# Mutational analysis of a nanobody designed against an ArnR1-like protein

The target was an ArnR1-like winged helix-turn-helix domain-containing protein from the TACK group.

Target sequence: MKYRSRTDITAQILEAANGGVTKTKIMYKAFLSYAQLKEYLTVLVENKLLEYIEGEQIYKTTDKGNRFLKIYNQIGEYVAPDLEK

Starting nanobody, numbered sequentially along the chain: DVQLVESGGGLVNPGGSLRLSCAASGRTDDVLLYGWFRQAPGKEREFVVAIFIFGGTYDAVSLEGRFTISRDNAKNTVYLQINSLRPEDTAVYYCASIEVPSGEPVSSPGAWDYWGQGTLVTVSS

The predicted pose of the binder on its target:
Amino acid sequence: MKYRSRTDITAQILEAANGGVTKTKIMYKAFLSYAQLKEYLTVLVENKLLEYIEGEQIYKTTDKGNRFLKIYNQIGEYVAPDLEK
Amino acid sequence: DVQLVESGGGLVNPGGSLRLSCAASGRTDDVLLYGWFRQAPGKEREFVVAIFIFGGTYDAVSLEGRFTISRDNAKNTVYLQINSLRPEDTAVYYCASIEVPSGEPVSSPGAWDYWGQGTLVTVSS
């Protein structure tokens, strides 16, 4: 299966950005186009799952983002994700 | 604390559609996930669908995609669109939210921190 849900992609971004990473490395690690990258980063920063550290030009996963990752690992078998194309 | 208030329940004909609303208020900044459950008479509370604050959604597989969750960020309101209504969809529908990981699956009522009062949906037979 080569498709990932929006939630799977979000988890990959937040895992990649633990400890702080550049936007280019997020794009590589999460296999995103530039357009997808811009959309995800905007939404994740707005929802405070990710923070941008301007002086270092890096993105870093917040404590809230790590709480999401814990919930993500607890999603049950009887639920179906929305698939991202 | 988070307060959740459902609305939009009522009597509908089979094959019809209904949109439920859940207005969230209070300390919502730490909410990570909103969801809908339902409880038919004499049955346990059953997971329907959930939405993460960033837009990712999850549906109960058994409900065949007839239930769609959405969120209006500006209104801090979560919606449940129910299509192709059947008499077995008759239940009280509850809105819920999670802000603290519990170790339980999101399909379990025990995973959810706050609950609304519920809104009754009746599908005529």

All structures were generated by modelling, and the effects on binding were computed from them rather than measured.

## Round 1: T57K/Y58V

The CDR2 mutations T57K/Y58V were predicted to strengthen binding relative to the starting design. The nanobody's Thr57 had hydrogen-bonded to target Asp82, whereas Lys57 only grazed Thr7 and Ala80. Tyr58 had spread across target Thr7, Ile75, Val79, Ala80 and Pro81, of which the smaller Val58 retained only Ile75. Elsewhere, nanobody Ser107 gained contact with target Tyr78. The mutated residues thus lost contacts, which left the improvement largely unexplained. The double mutant became the parent.

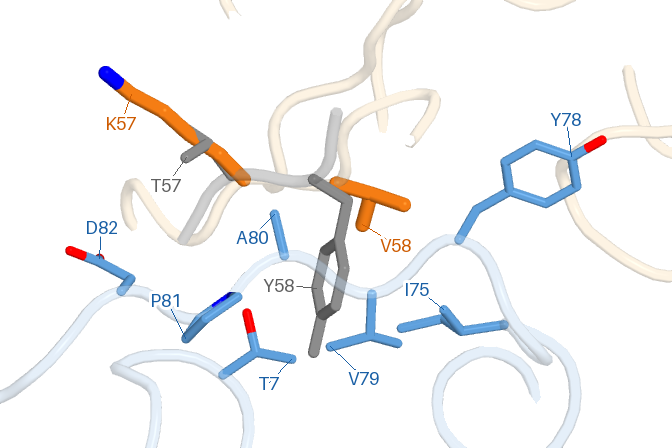
Y58V and T57K near target Thr7, Ile75 and Tyr78 to Asp82, with old side chains in gray, new ones in orange and target residues in blue. Each close-up shows one of several predicted models, with close polar atoms joined by dashes; only those that persist from model to model count as bonds in the text.

## Round 2: P101D/S107D

With P101D/S107D in CDR3, computed binding went down sharply. Pro101 had rested against Arg67, Lys70 and Ile71 on a target helix, but Asp101 reached only Lys70. Asp107 lost the serine's contact with target Tyr78 and found no stable replacement. Despite the basic residues nearby, neither aspartate formed a salt bridge. The proline's nonpolar ring and rigid backbone may have suited this surface better, although the two mutations were not tested separately. The parent was retained.

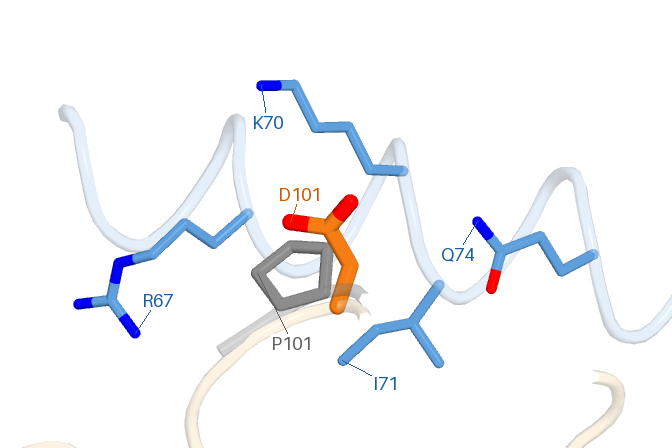
P101D beside target Arg67, Lys70, Ile71 and Gln74.

## Round 3: L32F/V106A

Predicted affinity decreased with L32F/V106A. In CDR1, Leu32 had lain against target Lys64, Arg67, Phe68 and Ile71, and the bulkier Phe32 exchanged Arg67 for Leu49. In CDR3, Ala106 still touched target Ile75 but lacked the backbone hydrogen bond from Val106 to Gln74.

Other contacts rearranged too. Nanobody Phe52, Ile53 and Phe54 lost target Ile71, Asn47 and Thr7, respectively. The gains, including a salt bridge from nanobody Asp30 to target Lys64, apparently did not compensate. Neither mutation was kept.

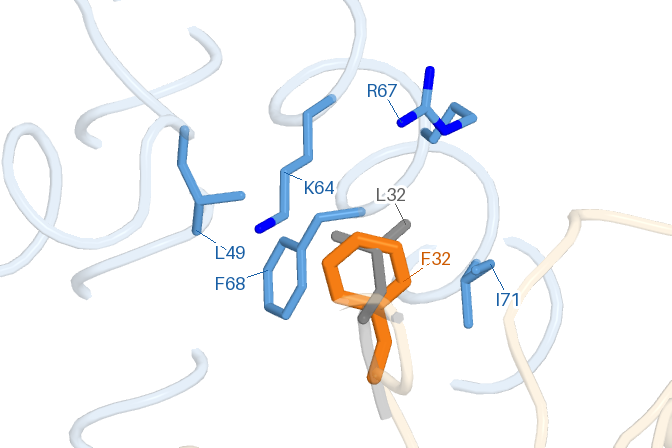
L32F among target Leu49, Lys64, Arg67, Phe68 and Ile71.

## Round 4: L32H/F54Y

L32H/F54Y was predicted to weaken binding considerably. His32 preserved the leucine's contacts and added a hydrogen bond to the backbone of target Lys64. In CDR2, Phe54 had occupied a site formed by target Arg6, Thr7, Thr10, Leu44, Leu49 and Phe68, whereas Tyr54 contacted only Thr10, Leu49 and Phe68. Both mutations brought polar groups against partly hydrophobic surfaces, where the cost of shedding water may have outweighed the new bond. The parent was unchanged.

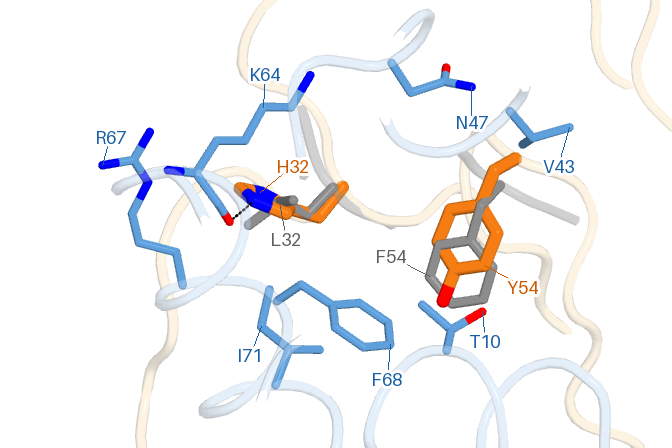
F54Y and L32H with target Thr10, Val43, Asn47, Lys64, Arg67, Phe68 and Ile71.

## Round 5: F52L/G103L

Computed binding went down for F52L/G103L. CDR2 residue Phe52 had spanned two target helices, touching Thr7 on one and Phe68, Ile71 and Ile75 on the other. Leu52 held the latter group but lost Thr7. In CDR3, Leu103 merely brushed target Gln74, as the glycine had.

Nanobody Ile53 and Phe54 also lost target Asn47 and Thr7, respectively, while Leu33 gained Ile71 and Phe54 gained Val43. Leucine may have been too small to fill the aromatic ring's place, though a cost from G103L could not be excluded. The variant was discarded.

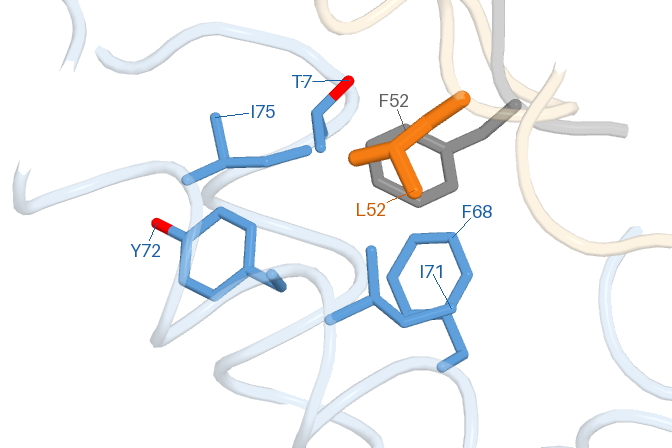
F52L facing target Thr7, Phe68, Ile71, Tyr72 and Ile75.

## Round 6: L32M/F54L

The pair L32M/F54L lowered predicted affinity. Met32 kept target Lys64, Phe68 and Ile71 but lost Arg67. Leu54 touched only target Asn47 and Leu49, leaving most of the phenylalanine's site uncontacted. Nanobody Ile53 lost target Asn47, and Phe52 picked up Tyr72. Since both replacements were nonpolar, the result suggested that shape mattered here as well as hydrophobicity. The parent stayed in place.

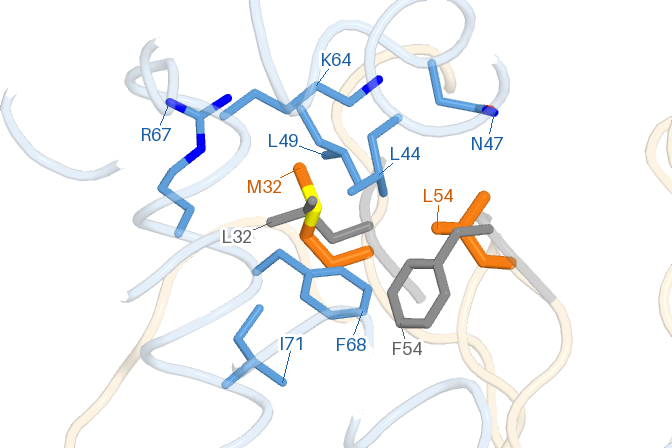
F54L and L32M with target Leu44, Asn47, Leu49, Lys64, Arg67, Phe68 and Ile71.

## Round 7: F52Y

F52Y alone left computed binding essentially unchanged. Tyr52 contacted target Thr7, Phe68, Ile71 and Ile75, just as Phe52 had. The shared aromatic ring probably did the work, with the added hydroxyl tolerated but offering no evident benefit. The parent kept Phe52.

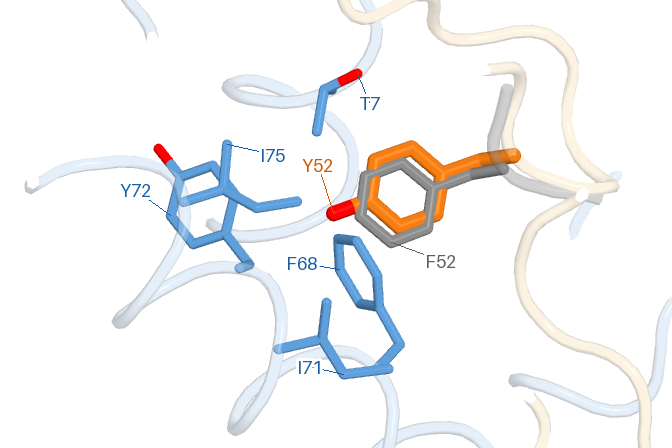
F52Y against target Thr7, Phe68, Ile71, Tyr72 and Ile75.

## Round 8: E99K/S102Q

Predicted affinity stayed about the same with E99K/S102Q in CDR3. Glu99 and Lys99 each made only marginal contact with target Arg67, and Gln102 lost the serine's faint contact with Gln74. The tolerance of a charge reversal suggested that the side chain at position 99 contributed little to the interface. These mutations were not carried forward.

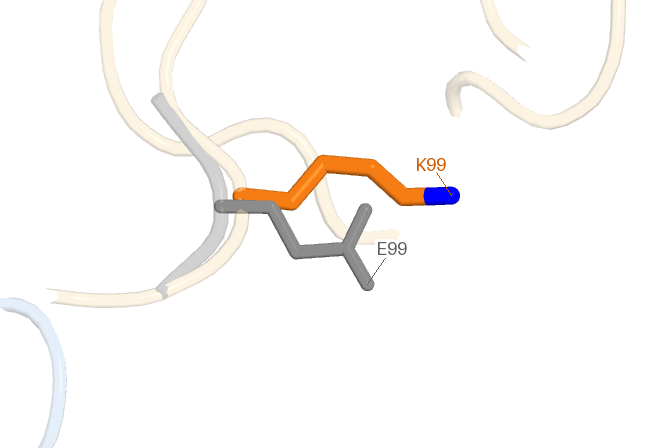
E99K, with no target residue close enough to be drawn.

## Round 9: F54N/I98F

F54N/I98F produced a large drop in computed binding. Asn54 hydrogen-bonded to target Thr10 and, through a backbone interaction, to Arg6. It still touched Phe68 but lost Thr7, Leu44 and Leu49. In CDR3, Phe98 contacted target Ile71 as the isoleucine had.

Among other changes, nanobody Asp29 gained a salt bridge to target Lys48, and Ser107 lost Tyr78. The new polar interactions probably could not replace burial of the Phe54 ring, although I98F may have contributed. The parent was retained.

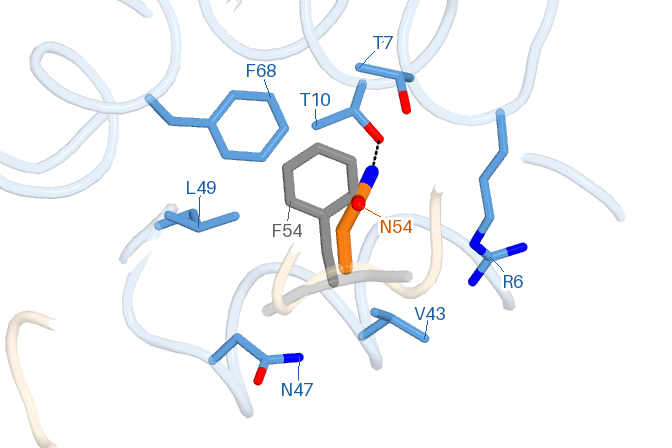
F54N among target Arg6, Thr7, Thr10, Val43, Asn47, Leu49 and Phe68.

## Round 10: G55E

The single CDR2 mutation G55E was predicted to weaken binding. Gly55 had lightly touched target Arg6 and Asp82. Glu55 made no persistent contact, even with the oppositely charged Arg6, and the adjacent Phe54 lost target Leu44. Glycine permits backbone conformations that other residues disfavor, so it may have helped the loop seat Phe54. Gly55 was kept.

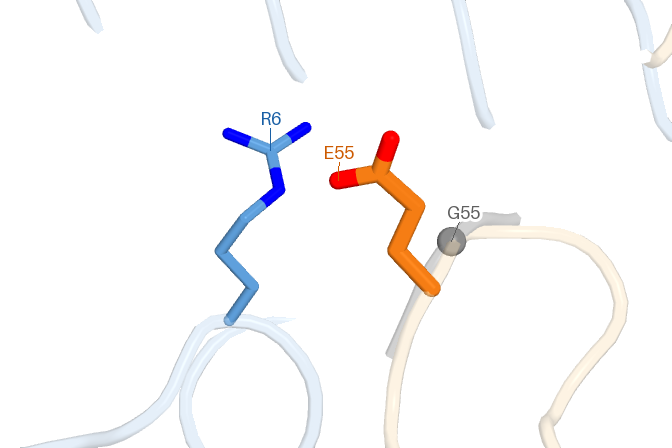
G55E near target Arg6.

## Round 11: D30R/F52M/G55S

Predicted affinity decreased steeply with D30R/F52M/G55S. The complex could not be modelled reliably, so no new contacts could be assigned. In the parent, CDR1 residue Asp30 had formed a salt bridge with target Arg67, Phe52 had covered the hydrophobic patch around Phe68, and Gly55 had sat at the interface edge. Charge repulsion, loss of the ring and a constrained loop were all plausible causes, but could not be distinguished. The variant was dropped.

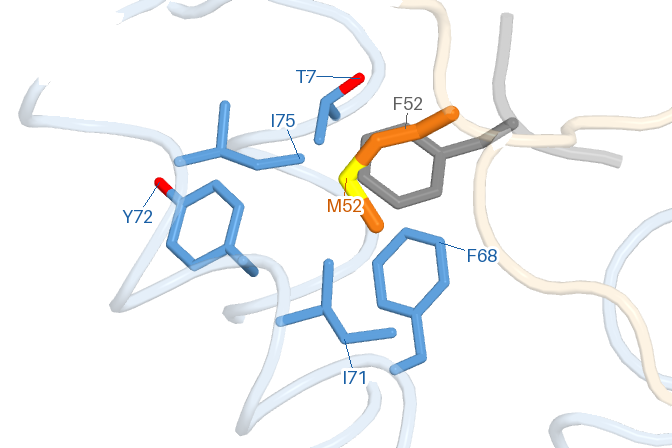
F52M with target Thr7, Phe68, Ile71, Tyr72 and Ile75.

## Round 12: V31I/F52Y/I53V

With V31I/F52Y/I53V, computed binding went up. In CDR1, Val31 had scarcely reached target Lys64, whereas Ile31 made a backbone hydrogen bond to it. Tyr52 retained target Thr7, Phe68 and Ile71 but lost Ile75, and Val53 preserved the contact with Asn47.

Nanobody Asp29 gained a salt bridge to target Lys48, and the nanobody's framework Arg71 hydrogen-bonded to target Asn47. Meanwhile, nanobody Leu32, Val58 and Ser107 lost target Ile71, Ile75 and Tyr78, respectively. Because F52Y alone had been neutral, the gain probably involved position 31, position 53 or the combination, perhaps by seating the nanobody closer to target Asn47 and Lys48. This variant became the parent.

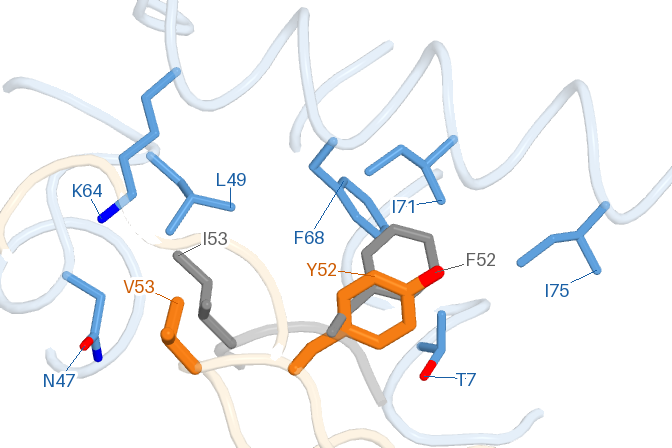
F52Y and I53V with target Thr7, Asn47, Leu49, Lys64, Phe68, Ile71 and Ile75.

## Round 13: E104G/W112F

The CDR3 mutations E104G/W112F increased predicted affinity. Neither position had a stable contact with the target before or after mutation, so the contacts offered no explanation. An indirect effect on loop conformation or overall charge was possible. Both mutations were carried forward.

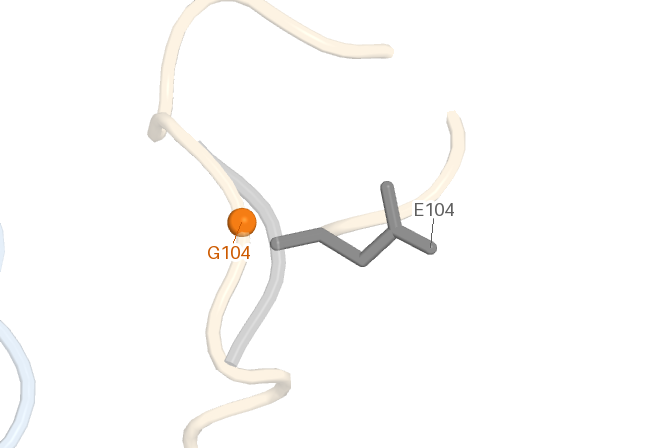
E104G, with no target residue near enough to appear.

## Round 14: D113Q

D113Q, also in CDR3, was predicted to strengthen binding. Neither Asp113 nor Gln113 engaged the target consistently, and the contacts did not account for the gain. Nanobody Asp30 actually lost its salt bridge with target Arg67, suggesting that this pair was dispensable. The mutant became the new parent.

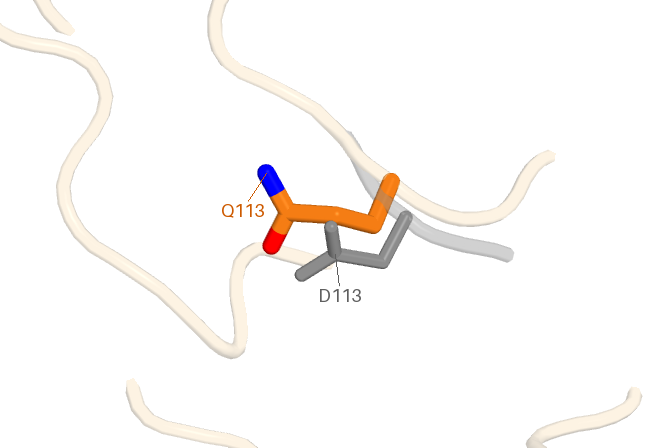
D113Q, with no target residue within drawing distance.

## Round 15: I31T/V53I

Computed binding fell markedly with I31T/V53I. Thr31 lost the backbone hydrogen bond to target Lys64 and kept only a glancing contact. The restored Ile53 touched target Leu49 as well as Asn47. Nanobody Asp29 lost target Lys48, while Asp30 regained its salt bridge with Arg67 and Leu32 regained Ile71.

These shifts partly reversed those of round 12, supporting a role for Ile31, Val53 or both. Although the lost bond involved backbone, the side chain at position 31 may have helped position CDR1 to make it. The parent was retained.

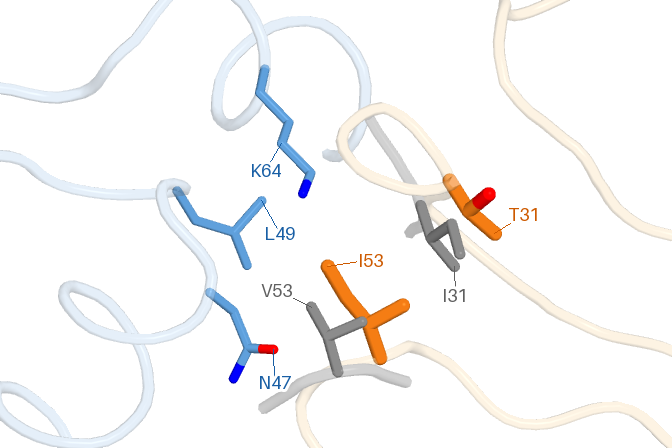
V53I and I31T near target Asn47, Leu49 and Lys64.

## Round 16: Y52Q/F54Q

Y52Q/F54Q was predicted to weaken binding greatly, and modelling gave no dependable arrangement of the complex. In the parent, Tyr52 and Phe54 had together covered target Arg6, Thr7, Thr10, Leu44, Leu49, Phe68 and Ile71. Replacing both rings with flexible, polar glutamines presumably removed the hydrophobic core of the interface. Neither mutation was adopted.

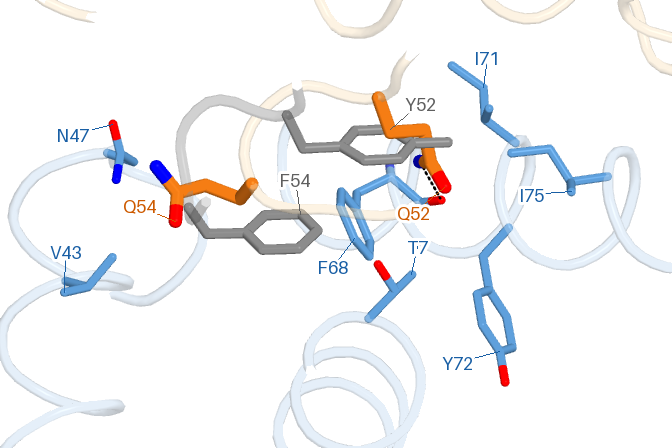
F54Q and Y52Q with target Thr7, Val43, Asn47, Phe68, Ile71, Tyr72 and Ile75.

## Round 17: D30E/L32F/F54W

For D30E/L32F/F54W, predicted affinity decreased substantially. The longer Glu30 formed a salt bridge with target Arg67, which Asp30 had only skimmed in this parent. Phe32 again traded target Arg67 for Leu49. Trp54 hydrogen-bonded to target Thr7 but lost Leu44 and the backbone hydrogen bond to Arg6.

The nanobody shifted on the target. Its Tyr52 lost Thr7 and Phe68, and its Glu99 lost a backbone hydrogen bond to Arg67, while its Asp59 gained a salt bridge to Lys85. The enlarged side chains may have crowded the interface and displaced Tyr52. The parent was kept.

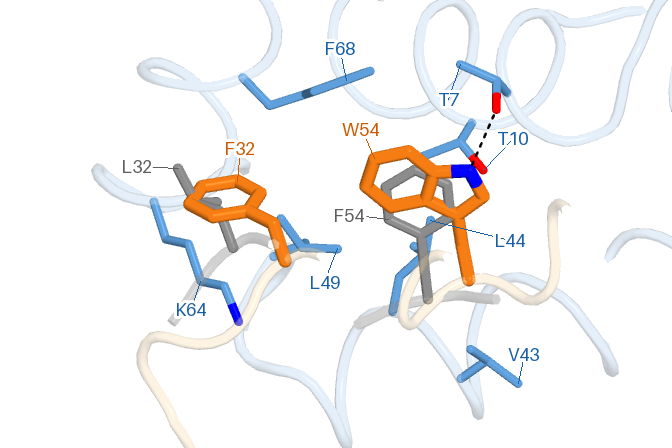
F54W and L32F with target Thr7, Thr10, Val43, Leu44, Leu49, Lys64 and Phe68.

## Final design and target preferences

The best design came from round 14 and carried V31I/F52Y/I53V/T57K/Y58V/E104G/W112F/D113Q. Its predicted affinity was far higher than that of the starting nanobody, and its interface was modelled with confidence.

Final sequence: DVQLVESGGGLVNPGGSLRLSCAASGRTDDILLYGWFRQAPGKEREFVVAIYVFGGKVDAVSLEGRFTISRDNAKNTVYLQINSLRPEDTAVYYCASIEVPSGGPVSSPGAFQYWGQGTLVTVSS

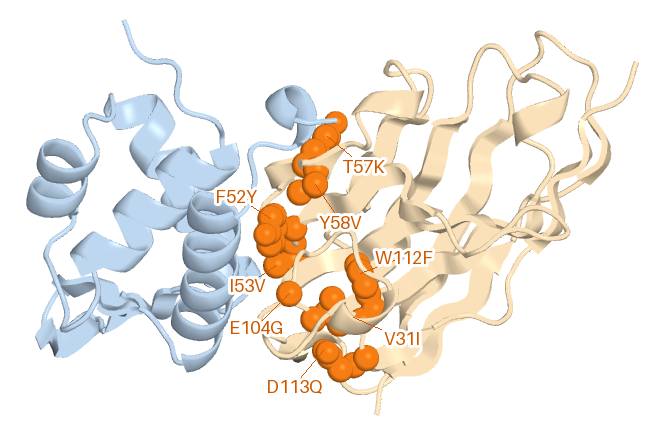
The final complex, with the target in pale blue, the nanobody in pale orange and side chains that differ from the start as orange spheres.

The predictions favored a closely fitted hydrophobic core around target Phe68. Nanobody position 54 was best served by phenylalanine, reaching target Thr7, Thr10, Leu44 and Leu49. Position 52 accepted phenylalanine or tyrosine against target Thr7, Phe68 and Ile71, and position 32 favored leucine against Lys64, Arg67 and Phe68. Every variant that departed from these choices had lower computed binding, though each carried more than one mutation.

Around this core, the predictions favored nanobody Ile31 with Val53, near target Lys64 and Asn47, and glycine at position 55. In CDR3, Pro101 and Val106 supplied nonpolar contacts along the target helix from Arg67 to Ile75. The mutations at positions 57 and 58, and those away from the target at 104, 112 and 113, accompanied predicted gains that contacts did not explain.

The predictions disfavored polar, smaller or bulkier replacements for the nanobody's Phe54, loss of the ring at position 52, glutamate at 55, and paired aspartates at 101 and 107. Added hydrogen bonds or salt bridges did not rescue computed binding in variants that disturbed the hydrophobic core.